Nanobody variants against a four helix bundle protein from Bacteroidota

The starting design is a 123-residue nanobody (VHH) set against the helical face of a four helix bundle protein from Bacteroidota. All structures and binding effects described here are predicted by computation, and none has been measured.

Target sequence: MVLIEKAIMQDFRKLMVWQKAHQLVLEVYRVSNRFPKEEVYGLTNQLRRASVSIPANIAEGCGKYSDKDIANYFQISLGSLHETEYYFLLCKELGYLTPEEHASLQAVLQAIKAMLIRLIQKVRQAS

Starting nanobody: QVQLVESGGGLVQAGGSLRLSCAASGATVSSLRMTWFRQAPGKEREFVAAVLGDTGDTTYLPSVKGRFTISRDNAKNTVYLQMSSLKPEDTAVYYCGGSSDLFLVDERVVDYWGQGTQVTVSS

Modelled complex:
Amino acid sequence: MVLIEKAIMQDFRKLMVWQKAHQLVLEVYRVSNRFPKEEVYGLTNQLRRASVSIPANIAEGCGKYSDKDIANYFQISLGSLHETEYYFLLCKELGYLTPEEHASLQAVLQAIKAMLIRLIQKVRQAS
Amino acid sequence: QVQLVESGGGLVQAGGSLRLSCAASGATVSSLRMTWFRQAPGKEREFVAAVLGDTGDTTYLPSVKGRFTISRDNAKNTVYLQMSSLKPEDTAVYYCGGSSDLFLVDERVVDYWGQGTQVTVSS
């Protein structure tokens, strides 16, 4: 990463991928409010934790100094994104998400995935 | 030489609509992240919307989400900002920006700027 980009990126809110991931989290909380109460400490909690980890690890990476450390945290975020993708599928198959809700969430998640992969590649190529 | 030319600004009543255009030359909009910013008198330039040229992914300022739509026409090498349900607080000079940086929504990484087009929303 060039110096001006690293300086701007210290404010994680400046990253498009963070902004979209944050909005995904808000939507996850909104739709999961309707999940069965039995899931509050189960699947609801697990889905929310995984989805929050996506922007949280992006934000943590933005605070790192070296490109290697930045990329490592972005990679951890990508792992949480894949975990969230599984929970979307599971919630649809259990009937907690309608097919339409699942399709909408999945489309946003795929856009985040593509951006995050490209961002990781950019950070690693700079080093 | 890359040039961006905005058009479509004007005076409109609250609740009305306007469509801004940003015609590019010297670079293709699909190779850039195209961004709209706005600046009201006495205020800092504010991010409004962005579209990633190759994927079409969009991002919006929360206060305009649902009212404004950024889009592009690659054949015309043009980006649009469709504004609806306009409010007096949307009054500003609107600037088109192009960035080779595909990840940051900050004016400091914008490589090319248009001249701006005035939008005035009367109550």
């Amino acid at each position: 990463m060039v110096l001006i980009e690293k300086a701007i990126m210290q404010d994680f809110r400046k990253l498009m991928v963070w902004q979209k991931a944050h909005q995904l989290v808000l939507e996850v909380y909104r739709v999961s409010n309707r999940f069965p109460k039995e899931e509050v400490y189960g699947l609801t909690n697990q889905l929310r934790r995984a989805s929050v980890s996506i922007p949280a690890n992006i934000a943590e990476g933005c605070g790192k100094y070296s490109d290697k450390d930045i990329a490592n945290y972005f990679q951890i975020s990508l792992g949480s994104l894949h975990e969230t993708e599984y929970y979307f599928l599971l919630c649809k198959e259990l009937g907690y998400l309608t097919p339409e809700e699942h399709a909408s969430l999945q489309a946003v998640l795929q856009a985040i995935k593509a951006m995050l992969i490209r961002l990781i590649q950019k950070v690693r190529q700079a080093s | 030489q890359v040039q961006l030319v905005e058009s479509g600004g004007g005076l409109v009543q609250a609740g009305g609509s306007l469509r801004l255009s940003c015609a590019a030359s010297g670079a293709t909009v699909s190779s850039l992240r195209m961004t709209w910013f706005r600046q009201a008198p006495g205020k800092e330039r504010e991010f409004v919307a962005a579209v990633l040229g190759d994927t079409g992914d969009t991002t919006y300022l929360p206060s305009v989400k649902g009212r404004f739509t950024i889009s592009r026409d690659n054949a015309k090498n043009t980006v649009y900002l469709q504004m609806s349900s306009l409010k007096p607080e949307d009054t500003a000079v609107y600037y088109c920006g192009g960035s080779s940086d595909l990840f940051l929504v900050d004016e400091r990484v914008v490589d090319y700027w248009g001249q701006g087009t005035q939008v005035t929303v009367s109550s």

Numbering runs sequentially along each chain, with no antibody scheme applied. The binder's CDR3 lies along the target from E5 to M16, pairing backbone to backbone with K14 and M16 on either side of the loop residue L15, and also reaches R118, L119 and K122. CDR2 sits alongside, meeting target M16, Q19, K20, M115 and R118. Each variant is built on the current lead, initially this design, and compared with it.

The first variant is D106L, in CDR3. The binder's D106 rests against target I8 and K14 and forms a salt bridge with the lysine. The variant underperforms in silico by a wide margin, and no reliable binding mode emerges. Leucine could suit I8 but cannot pair with a positive charge, so the lost salt bridge is a likely cause.

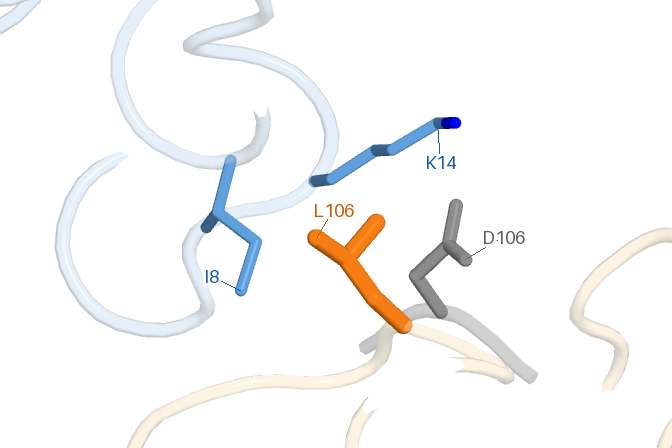
D106L beside target I8 and K14, with the old side chain in gray, the new one in orange and target residues in blue. The close-ups each come from a single predicted structure, whose polar contacts are dashed; a bond that most other predictions lack is treated as absent in the text.

Next comes R33H/T55S/T58I. In CDR1, R33 grazes target M16, while in CDR2, T55 brushes target R118 and T58 makes a backbone hydrogen bond to target K20. This combination heavily underperforms the starting design in silico. Its placement on the target is uncertain, which leaves no contacts to interpret and no way to single out one substitution.

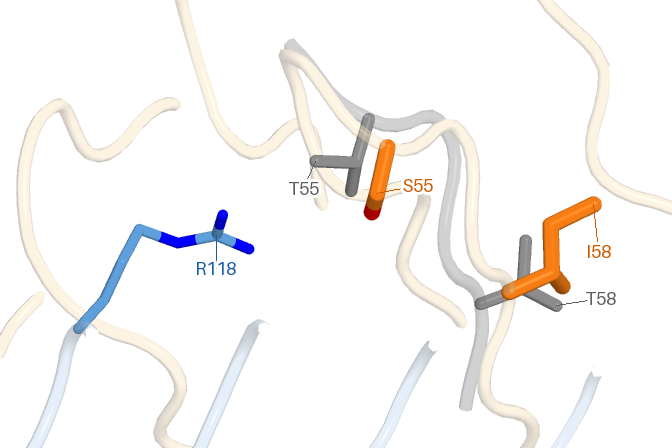
T58I and T55S, drawn with target R118.

S30G removes the side chain of a CDR1 serine that has no lasting contact with the target. In silico the variant is on a par with the starting design, and it is not kept. The glycine also stays clear of the target, suggesting that this hydroxyl matters little to the interface.

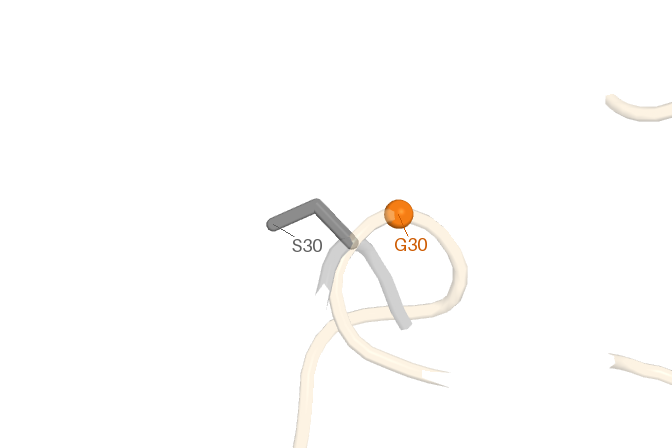
S30G, with no target residue near enough to draw.

S31D/T58S/V105T changes all three CDRs. The binder's S31 is off the interface, T58 has its backbone bond to target K20, and V105 pairs with the backbone of target K14 while leaning on K14 and M16. The variant outperforms the starting design in silico and becomes the current lead. D31 stays off the target and S58 keeps the K20 bond. T105 retains the backbone pairing and adds hydrogen bonds to the K14 backbone and to target Q19. Elsewhere, binder R33 and A50 settle against target M16, and binder L52 against target M115. Threonine has valine's branched shape plus a hydroxyl, which plausibly suits this partly polar spot, though the gain belongs to the three substitutions together.

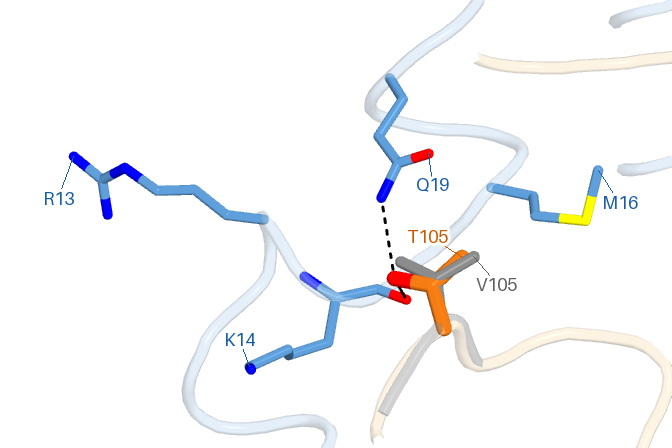
V105T among target R13, K14, M16 and Q19.

F103I/L104G/R108H alters the middle of CDR3. F103 pairs with the backbone of target M16 and lies against target R118, L119 and K122. L104 nestles among target E5, I8, M9, K14 and L15, and R108 touches target I8. In silico this variant falls far below the current lead, without a dependable bound structure. Shrinking neighboring hydrophobic side chains probably removes much of the buried surface, but the individual effects cannot be separated.

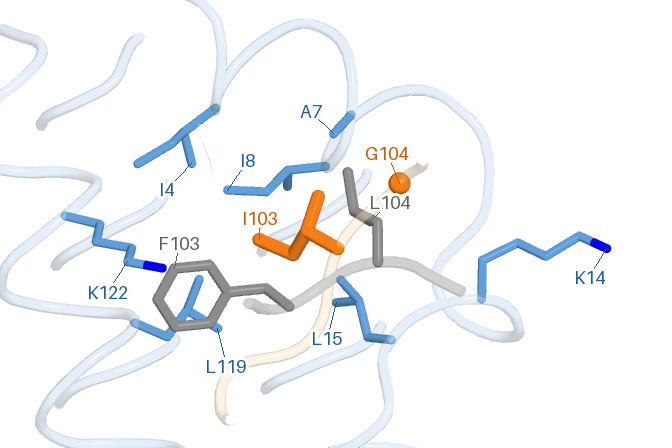
F103I and L104G, with target residues including I8, K14, L15, L119 and K122.

F103G on its own removes the ring that lies against target R118, L119 and K122. It sharply underperforms in silico, and the nanobody finds no well-defined position. Glycine could in principle still pair with the target M16 backbone, so the likely losses are the ring's nonpolar contact and some of the loop's rigidity.

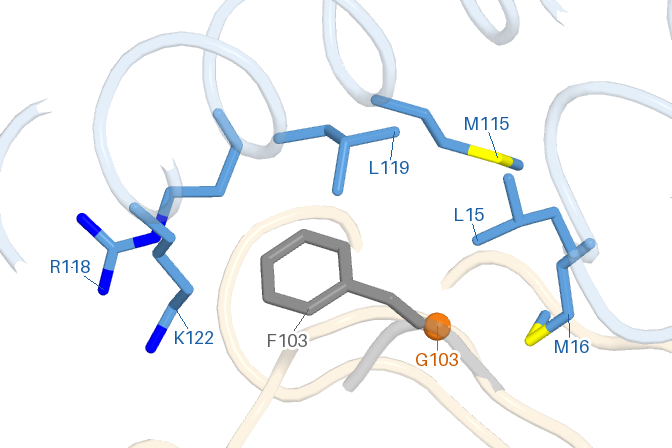
F103G near target L15, M16, M115, R118, L119 and K122.

In CDR2, D57N swaps the carboxylate of an aspartate that rests on target M115 for an amide. The result is a large underperformance in silico. N57 still touches M115 and now reaches target A111, while the binder's framework residue K65 gains a hydrogen bond to target Q23. These contacts do not explain the drop. The negative charge may matter near a target surface bearing K20 and R118, but that is conjecture.

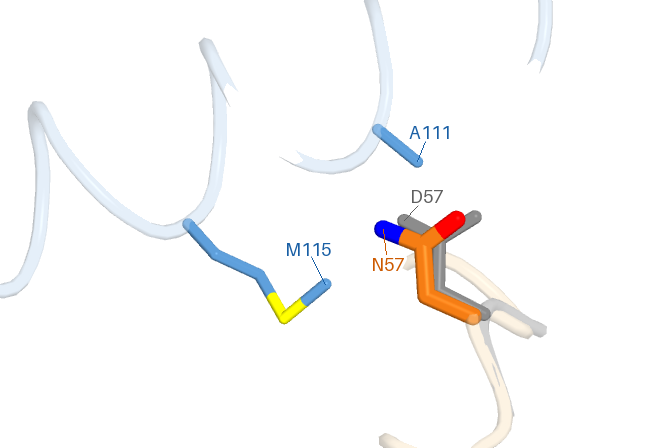
D57N beside target A111 and M115.

L104F/T105S/R108K makes fairly conservative changes in CDR3. L104 occupies the target patch around I8, M9 and L15, T105 hydrogen bonds to target K14 and Q19, and R108 touches target I8. The variant underperforms the current lead badly in silico. F104 reaches target M1 but leaves K14, S105 preserves the hydrogen bonds, and K108 shifts to target I4. In CDR2, D57 loses target M115, and T59 loses its hydrogen bond to target Q19 and its contact with K20. A bulkier residue at 104 may tilt the nanobody and loosen CDR2, although either accompanying substitution could contribute.

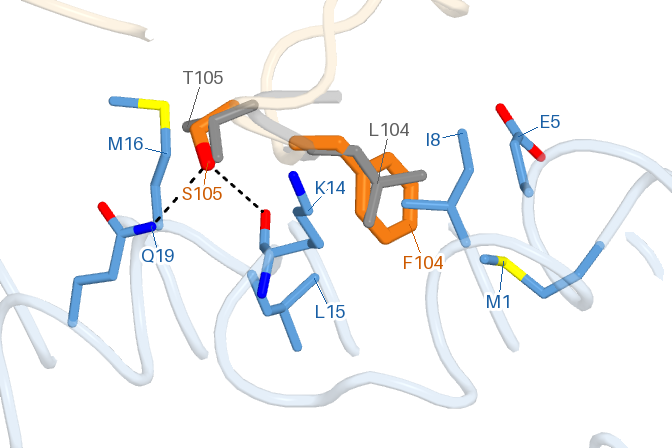
L104F and T105S with target M1, E5, I8, K14, L15, M16 and Q19.

The following variant is A50V/T59N/D101I. The binder's A50 touches target M16, T59 lies against target M16, Q19 and K20 and hydrogen bonds to Q19, and D101 sits near the like charge of target E5. In silico it strongly underperforms, and its docking is unresolved. Any relief from removing the repulsion is evidently not enough. Crowding around M16 or loss of the T59 fit could be responsible, as could the isoleucine itself.

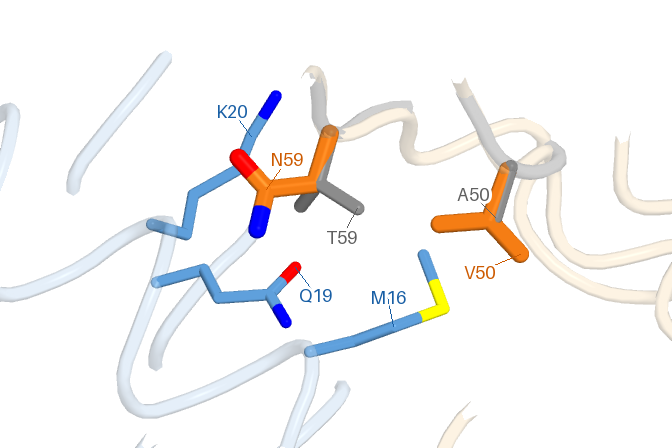
T59N and A50V, with the variant overlaid on the earlier design's pose, near target M16, Q19 and K20.

V29I adds a methyl group to a CDR1 residue that makes no regular contact with the target. It outperforms the current lead in silico and replaces it. I29 does not engage the target either, so contacts offer no explanation. Better filling of space beneath CDR1, steadying the loops, is one possibility.

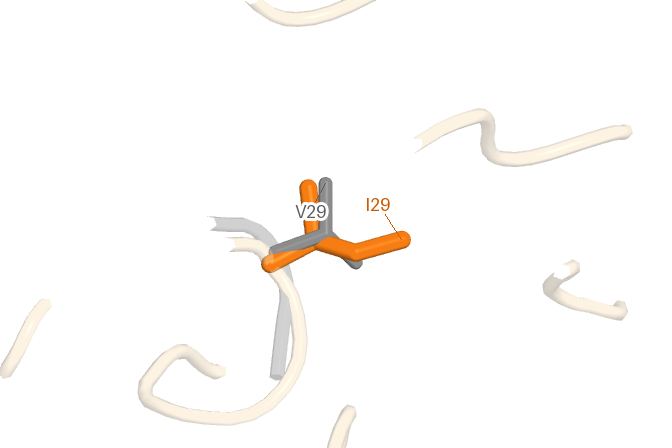
V29I, with no target residue within drawing range.

S100K places a long, positively charged side chain early in CDR3, where the serine has no consistent partner on the target. The variant is level with the current lead in silico and is set aside. K100 finds no partner either, so the position seems to tolerate a lysine without profiting from it.

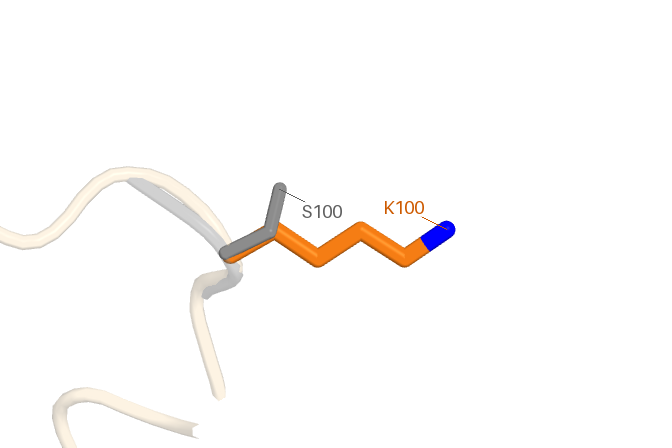
S100K, with no target residue close enough to be shown.

R33I/D54Q/S58R changes the binder's R33, which lies on target M16, D54, which forms a salt bridge with target R118, and S58, whose backbone bonds to target K20. It underperforms in silico, and the gap is large. I33 keeps M16 and R58 keeps the backbone bond, but Q54 only skims R118. Binder T105 gains contact with M16, while T59 loses its close fit against target Q19 and K20, and K65 parts from target Q23. Losing the salt bridge and bringing an arginine near K20 are both plausible costs, though neither is tested alone.

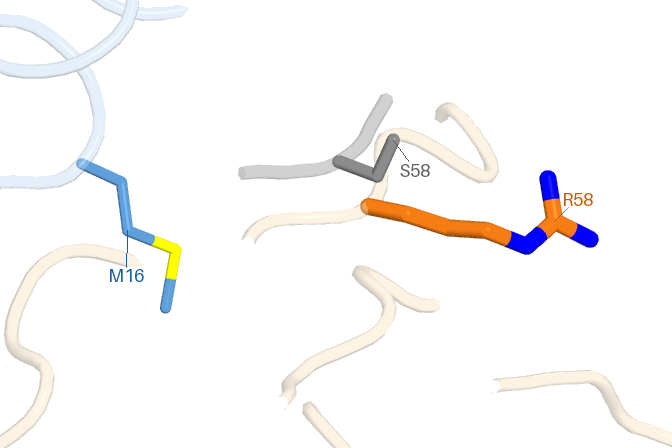
S58R, drawn with target M16.

F103K puts a lysine in place of the ring that contacts target R118, L119 and K122. In silico the variant greatly underperforms the current lead, and no trustworthy complex forms. As with glycine and isoleucine here, the flat aromatic surface is gone, and lysine would additionally bring a positive charge toward R118 and K122.

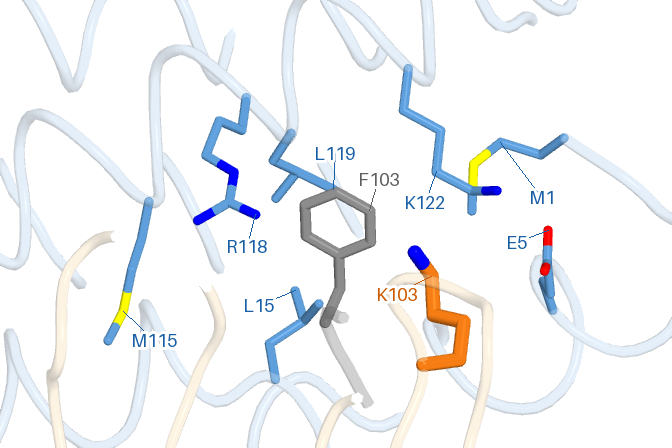
F103K, overlaid on the earlier design's pose, with target residues including L15, M115, R118, L119 and K122.

T105D introduces an acid where the threonine pairs with the target K14 backbone and makes further hydrogen bonds to that backbone and to target Q19. The variant underperforms in silico. D105 keeps the backbone pairing and rests against K14, but the extra hydrogen bonds vanish and no salt bridge appears. Binder A50 loses target M16 and T59 loses Q19, while K65 gains a hydrogen bond to target Q23. Aspartate cannot donate a side-chain hydrogen bond as threonine does, which probably makes it a poorer match.

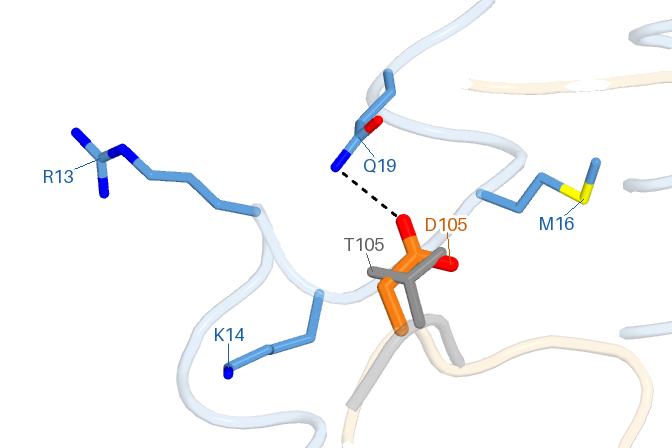
T105D with target R13, K14, M16 and Q19.

L104D puts a charge in place of the leucine lodged among target E5, I8, M9, K14 and L15. A steep underperformance follows in silico. D104 holds on to just I8 and L15, binder V109 moves onto I8, and binder R108 comes close to the like charge of K14. The likely trouble is a short, water-seeking carboxylate in a largely nonpolar patch bordered by the acidic E5.

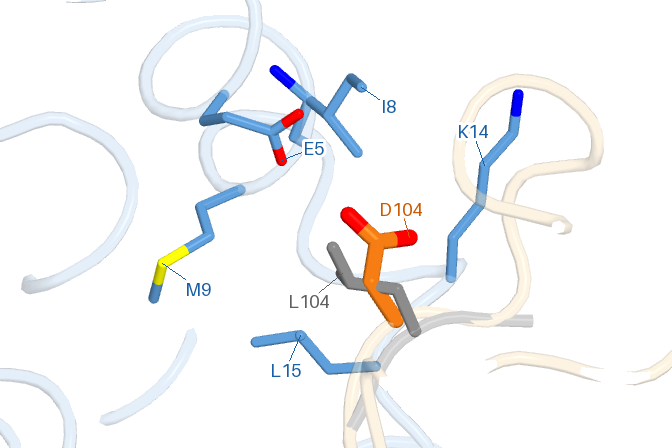
L104D among target E5, I8, M9, K14 and L15.

R33L replaces the CDR1 arginine that lies against target M16. The variant outperforms the current lead in silico and is carried forward. L33 maintains the M16 contact, although binder A50 loses its own. Leucine probably offers methionine a nonpolar partner without the cost of partly burying a charge. Histidine and isoleucine appeared here only alongside other substitutions, so their own merits remain unknown.

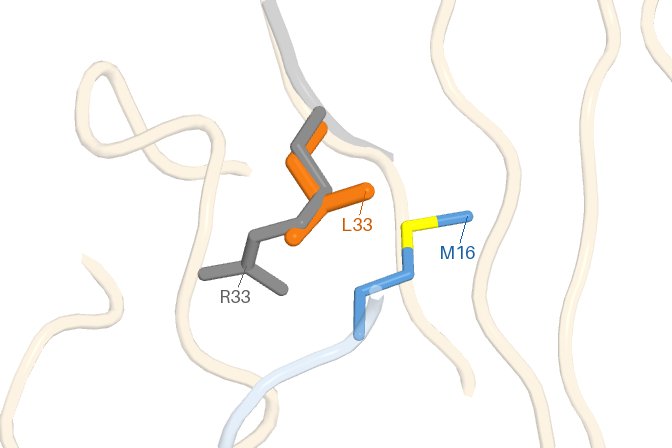
R33L next to target M16.

L104D is then made in the lead carrying L33, where L104 still contacts target E5, I8, M9, K14 and L15. It underperforms in silico by a wide margin here too. D104 makes only glancing contact with I8, K14 and L15. Binder V109 again meets I8, while D106 slips off I8, K65 leaves target Q23, and D101 moves away from E5. A similar result in two backgrounds supports the inference that this patch needs a hydrophobic side chain.

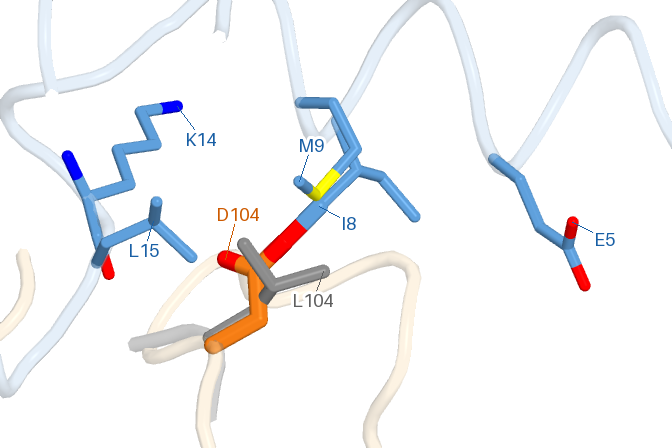
L104D in the L33 background, with target E5, I8, M9, K14 and L15.

The best design overall carries V29I/S31D/R33L/T58S/V105T. It far outperforms the starting design in silico, and its interface is predicted with confidence.

Final nanobody: QVQLVESGGGLVQAGGSLRLSCAASGATISDLLMTWFRQAPGKEREFVAAVLGDTGDSTYLPSVKGRFTISRDNAKNTVYLQMSSLKPEDTAVYYCGGSSDLFLTDERVVDYWGQGTQVTVSS

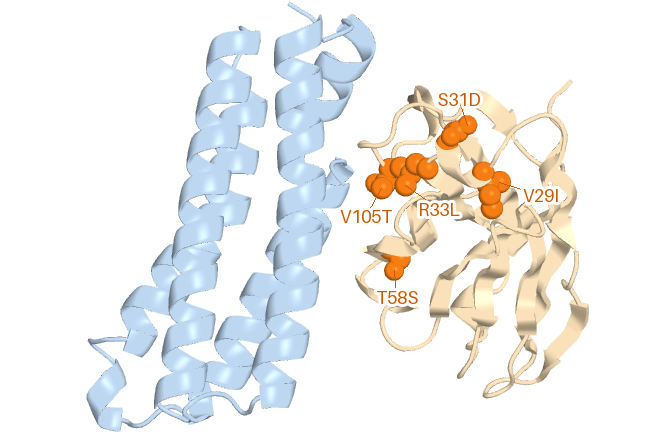
The whole final complex, with the target in pale blue, the binder in pale orange and the side chains that differ from the start as orange spheres.

The predictions favor a binder whose CDR3 pairs with the backbone of target K14 and M16 and anchors itself with hydrophobic side chains. At binder position 103 they favor phenylalanine, against target R118, L119 and K122, and at 104 leucine, against target I8, M9 and L15. Position 105 appears to suit threonine, which hydrogen bonds to the target K14 backbone and Q19, and 106 an aspartate that pairs with K14.

Around this core, the modelled interface favors leucine at binder position 33 against target M16, with binder L52 covering target M16 and M115. The best design also keeps the salt bridge from binder D54 to target R118 and the fit of binder T59 against target Q19 and K20, though neither was changed alone. Aspartate is preferred to asparagine at binder position 57, and isoleucine to valine at 29, for reasons the contacts do not reveal.

The changes to avoid, on these predictions, are stripping the ring from 103, placing a charge at 103, 104 or 105, and giving up the acids at 57 and 106. Binder positions 30 and 100 accept the substitutions tried with little computed effect.